Researcher: A methionine that touches two binder helices at once marks this site on a DUF3284 domain-containing protein from Bacillota.

The target sequence is MKVSVELNVSDKEFYDVMMKSLQEELNHVSKKKLELKEGLKYKKKSTQRKGVGSEITVHIKRLVPNELYVATFNTAIDHTTISYKIDALNESKIKVTYEEVYENVSSQNVPAWRQKMAEKQSSKKAKKMFKEIEKFILNERSK

The starting minibinder, 81 residues long, is NPPNSSGRAFFLFIPIVAVYLLKVKIKLLVAEAPPSEDEAARKRIKREIREDLEEFELPEDLFEEALDWLLDFIDEEFEKR

How do they meet?

Modeller: The binder's first helix lies against the target's strands and helices, with its other helices and loops along the edges. The structures are predicted, and every effect on binding comes from a computational score, not an experiment.

Researcher: What does E to D at position 65 of the binder do?

Modeller: It ranks about the same. The glutamate, on the third helix, only grazes target T47. Aspartate settles against it, but neighbouring binder D61 loses target Q48. The start remains the running best.

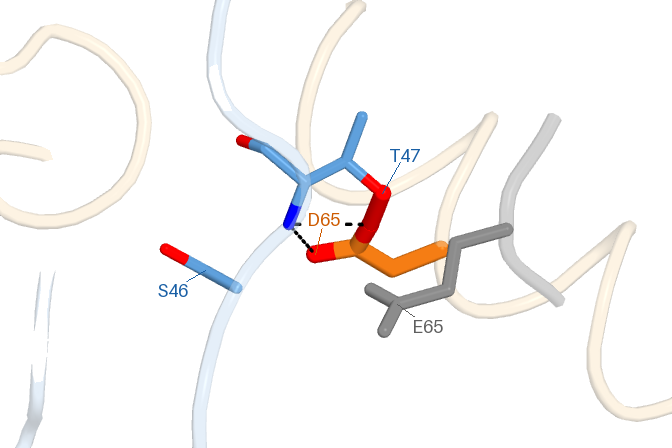
E to D at position 65 near target S46 and T47, with the old side chain gray, the new one orange and target residues blue. Here and below, any dashes link polar atoms that lie close in one sampled model; the text counts only contacts that most of the models share.

Researcher: And D to G at position 61?

Modeller: The calculation has no real preference. Aspartate rests against target Q48, whereas glycine merely brushes target T47 and R49, suggesting that the Q48 contact contributes little here.

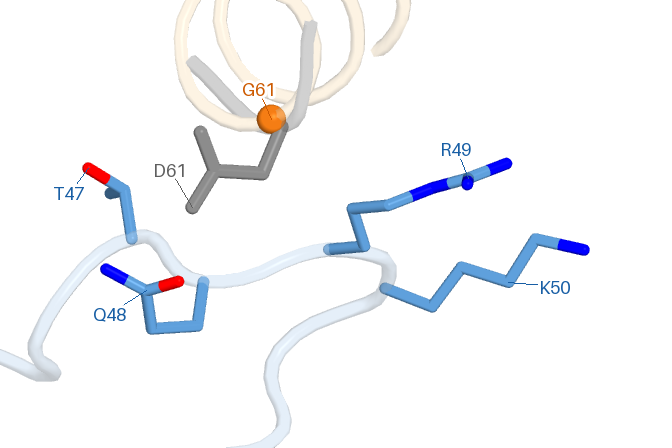
D to G at position 61, with target T47, Q48 and R49.

Researcher: What about A to H at position 9, in the first helix?

Modeller: It is level by the score. Alanine fits against target T80 and E100, while the larger histidine only skims them and Y102. Extra bulk brings no closer packing there.

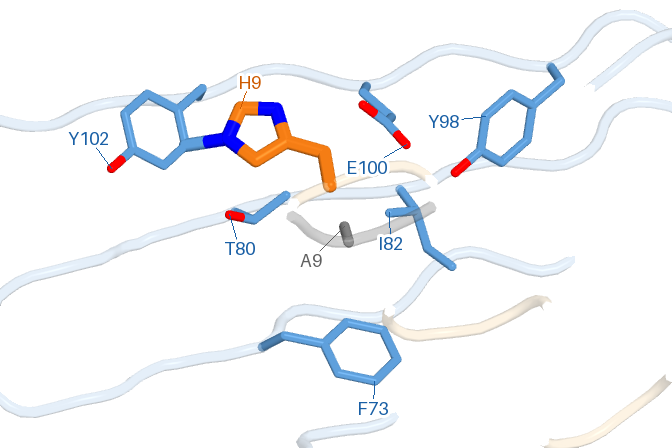
A to H at position 9, with target T80, E100 and Y102.

Researcher: How does L to I at position 12 fare?

Modeller: The ranking hardly moves. Leucine reaches I56 and F73 on the target's strands. Isoleucine, branched nearer the backbone, keeps only F73, at no evident cost.

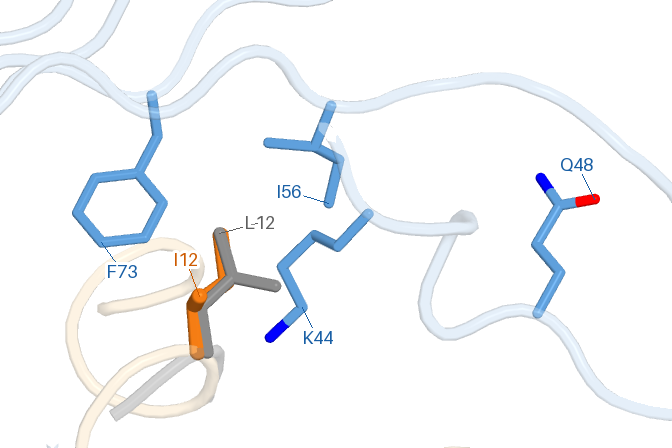
L to I at position 12, beside target I56 and F73.

Researcher: And I to M at position 16?

Modeller: Predicted binding is essentially unchanged. Methionine preserves isoleucine's contacts with target S21 and E25 and extends to L22, so either hydrophobic shape seems acceptable.

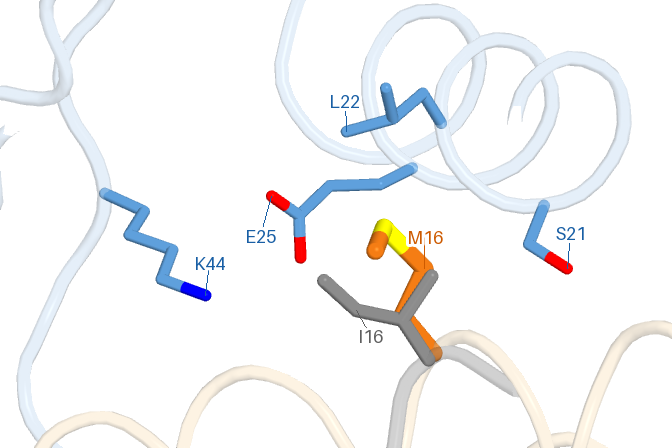
I to M at position 16, with target S21, L22 and E25.

Researcher: What happens with A to R at position 9?

Modeller: This variant ranks alongside the running best. Arginine trades target T80 and E100 for packing against Y102 and a salt bridge to D78. The binder shifts and its S6 loses a backbone hydrogen bond to target S122, so gains and losses may cancel.

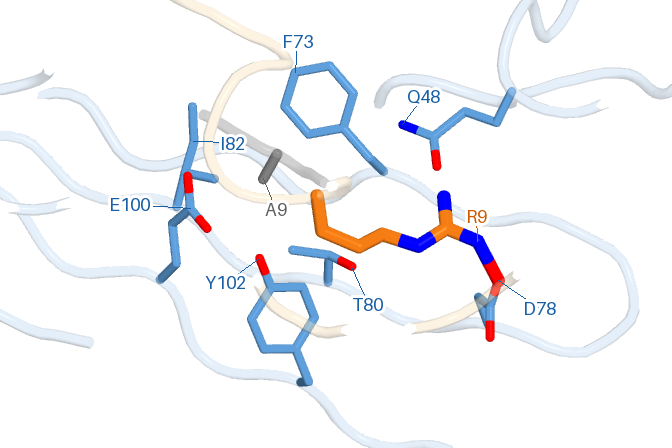
A to R at position 9, with target D78, T80, E100 and Y102.

Researcher: Take P to W at position 3 together with L to D at position 12.

Modeller: The pair is neither favored nor disfavored. Proline, in the opening loop, touches target V110, while tryptophan finds no lasting partner. Aspartate leaves the target's hydrophobic I56 and F73 for K44, a plausible neighbour for an acid.

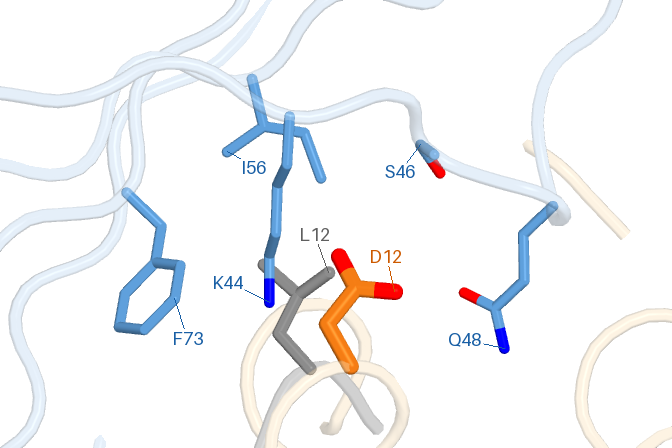
L to D at position 12, with target K44, I56 and F73.

Researcher: And L to R at position 12 with E to Q at position 57?

Modeller: They come out about even by the score. Arginine retains leucine's packing, adding hydrogen bonds with target K44 and Q48 and a salt bridge to D78. Glutamine gives up the loop glutamate's salt bridge to target K128 and backbone hydrogen bond to K125. The effects may offset each other, and no mutation so far is carried forward.

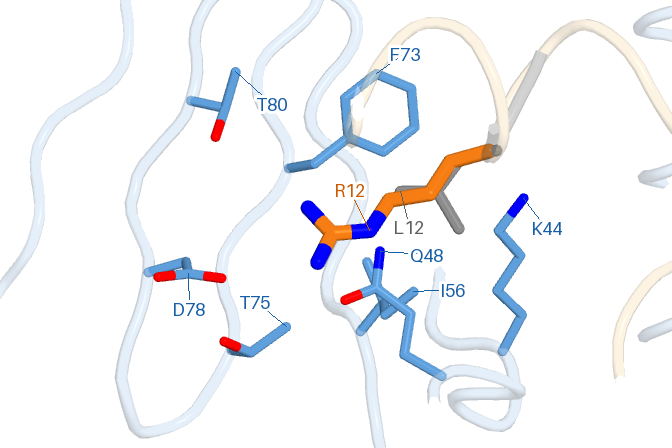
L to R at position 12, with target K44, Q48, F73 and D78.

Researcher: What does S to P at position 6 do?

Modeller: It is predicted to bind more tightly and becomes the running best. Proline keeps serine's backbone hydrogen bond to target S122 and adds packing against M1, Q115, A118 and E119. Its ring probably supplies nonpolar surface while stiffening the loop before the first helix.

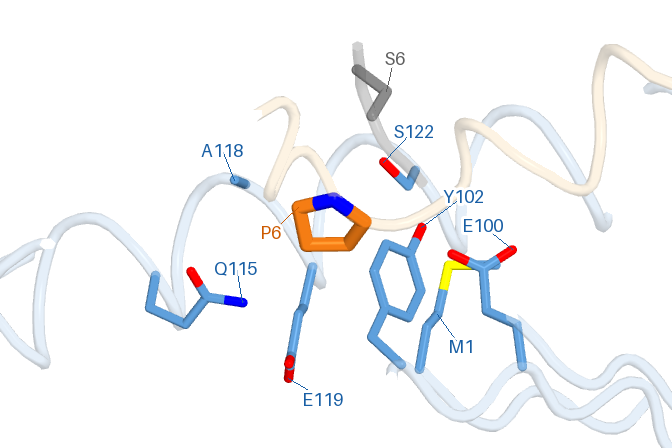
S to P at position 6, with target M1, Q115, A118, E119 and S122.

Researcher: How about I to K at position 16?

Modeller: That ranks worse and is dropped. Lysine still lies against target S21 and E25, even forming a salt bridge with E25, but it approaches the target's positive K44. Repulsion, or the cost of partly burying a charge, could explain why methionine is tolerated and lysine is not.

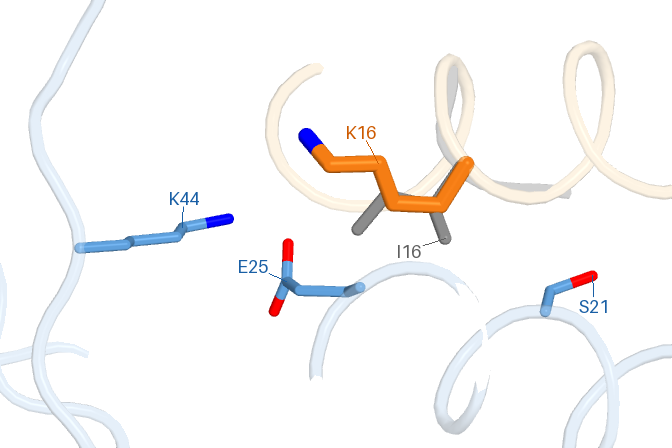
I to K at position 16, with target S21, E25 and K44.

Researcher: And F to D at position 11?

Modeller: The calculation strongly favors it, and it joins P6 in the running best. Phenylalanine simply leans on target K125, whereas aspartate forms a salt bridge with it. The binder also shifts, bringing its N4 against target T75 and I77. Charge pairing probably helps, though the repositioning may contribute too.

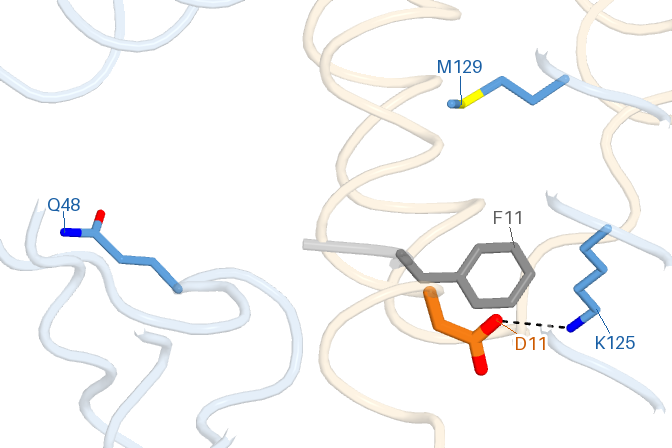
F to D at position 11, with target K125 and M129.

Researcher: What about F to R at position 10 plus L to K at position 12?

Modeller: This variant is predicted to bind far more weakly and is set aside. Binder F10 nestles among target Y98, S122, K125, A126 and M129, of which arginine keeps only K125. Lysine holds target F73 but loses I56, and the binder moves. Since position 12 accepts charges in other variants, losing the aromatic ring is the likelier cause, although no variant isolates it.

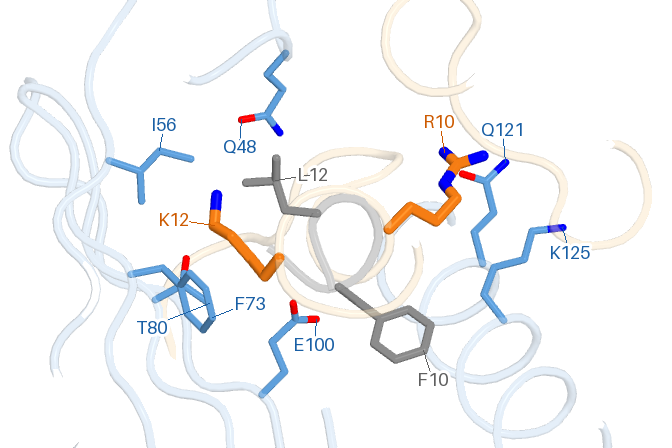
F to R at position 10 and L to K at position 12, with target I56, F73 and K125.

Researcher: And P to N at position 6 with F to H at position 56?

Modeller: The pair is far inferior by the score, so neither stays. Proline by now sits against target Y102, V110 and Q115, while asparagine has no stable contact. On the second helix, histidine loses phenylalanine's packing against target E132 and scarcely reaches K125 and K128. Either mutation, or both, could be responsible.

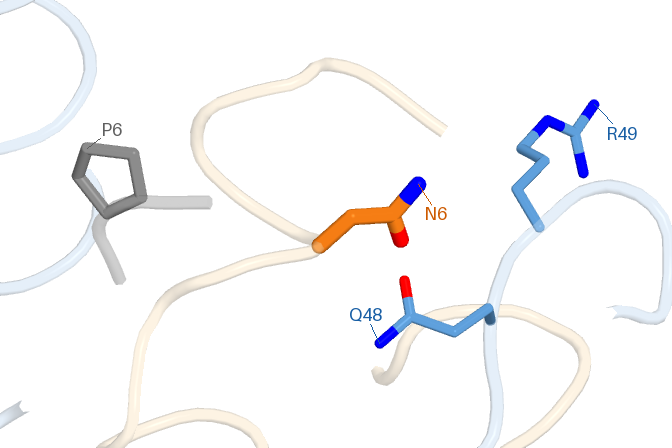
P to N at position 6, with the old binder laid onto the new pose and target Q48 and R49 drawn.

Researcher: What comes of E to D at position 65 with W to R at position 69?

Modeller: It ranks better, and both mutations enter the running best. Where glutamate only skirts a target loop, aspartate packs against it, hydrogen bonding to T47 and the backbone of Q48. Arginine stays against target H28 but loses tryptophan's hydrogen bond. The shorter acid may suit that loop, yet alone it makes no difference in the starting design, so the credit cannot be divided.

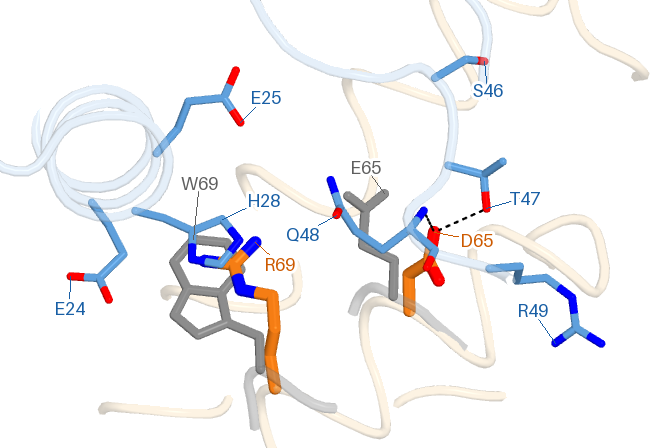
E to D at position 65 and W to R at position 69, with target H28, T47 and Q48.

Researcher: How does L to A at position 28 compare?

Modeller: It roughly ties and is not kept. Leucine, far along the first helix, meets the target's terminal K143, which alanine hardly reaches. That peripheral contact seems dispensable.

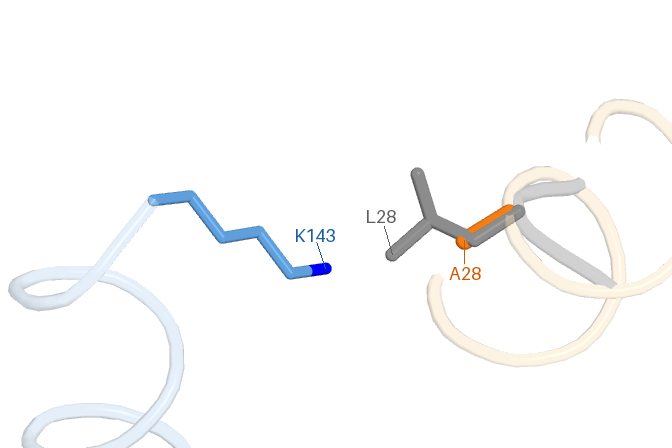
L to A at position 28, beside target K143.

Researcher: And E to N at position 55?

Modeller: Predicted binding is much the same, so glutamate stays. Asparagine loses the salt bridge to target K128 but preserves the backbone hydrogen bond. Binder E57 also pairs with that lysine in the running best, which may soften the loss.

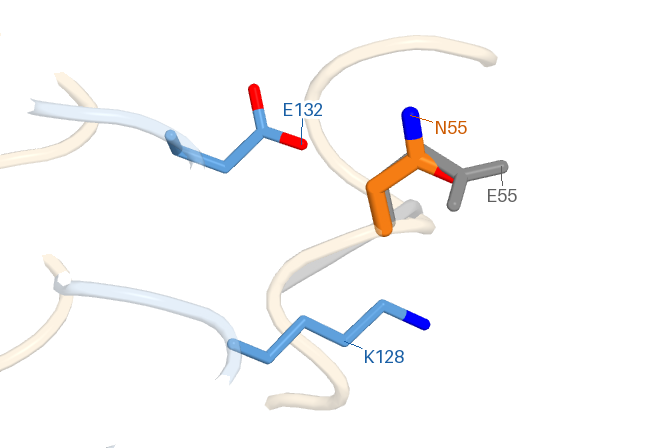
E to N at position 55, with target K128 and E132.

Researcher: Which design is best overall?

Modeller: The one carrying P6, D11, D65 and R69, which ranks far better than the start and has a confidently predicted interface.

Its sequence is NPPNSPGRAFDLFIPIVAVYLLKVKIKLLVAEAPPSEDEAARKRIKREIREDLEEFELPEDLFEDALDRLLDFIDEEFEKR

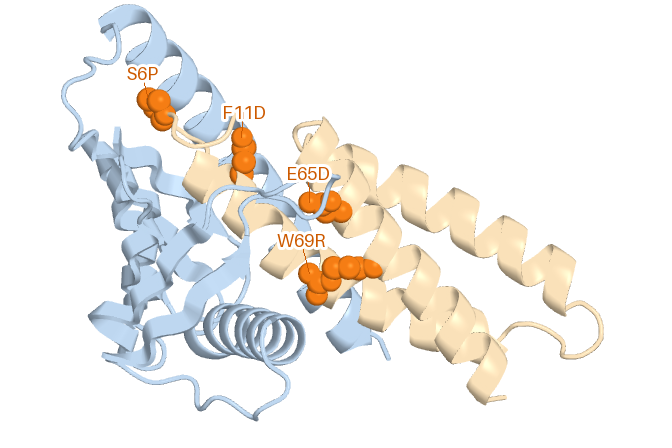
The whole final complex, with the target pale blue, the binder pale orange and side chains that differ from the start as orange spheres.

Researcher: What does this target want from a binder?

Modeller: The predictions favor a hydrophobic face on the first helix, with aromatic F10 among target Y84, Y98 and M129. Binder F13, V17, Y20 and L21 extend that face, though no variant tests them. The clearest preferences are for proline at position 6 and a small acid at position 11 facing target K125. Binder D65 and R69 are favored as a pair, beside the target's T47 loop and H28.

Position 16 suits an uncharged, hydrophobic side chain, while positions 9, 12, 28, 55 and 61 tolerate some change. The predictions argue against lysine at position 16, basic residues at 10 and 12 together, and replacing P6 and F56 together with polar residues. An added salt bridge does not by itself ensure tighter predicted binding, so check which charges surround it and which contacts it displaces.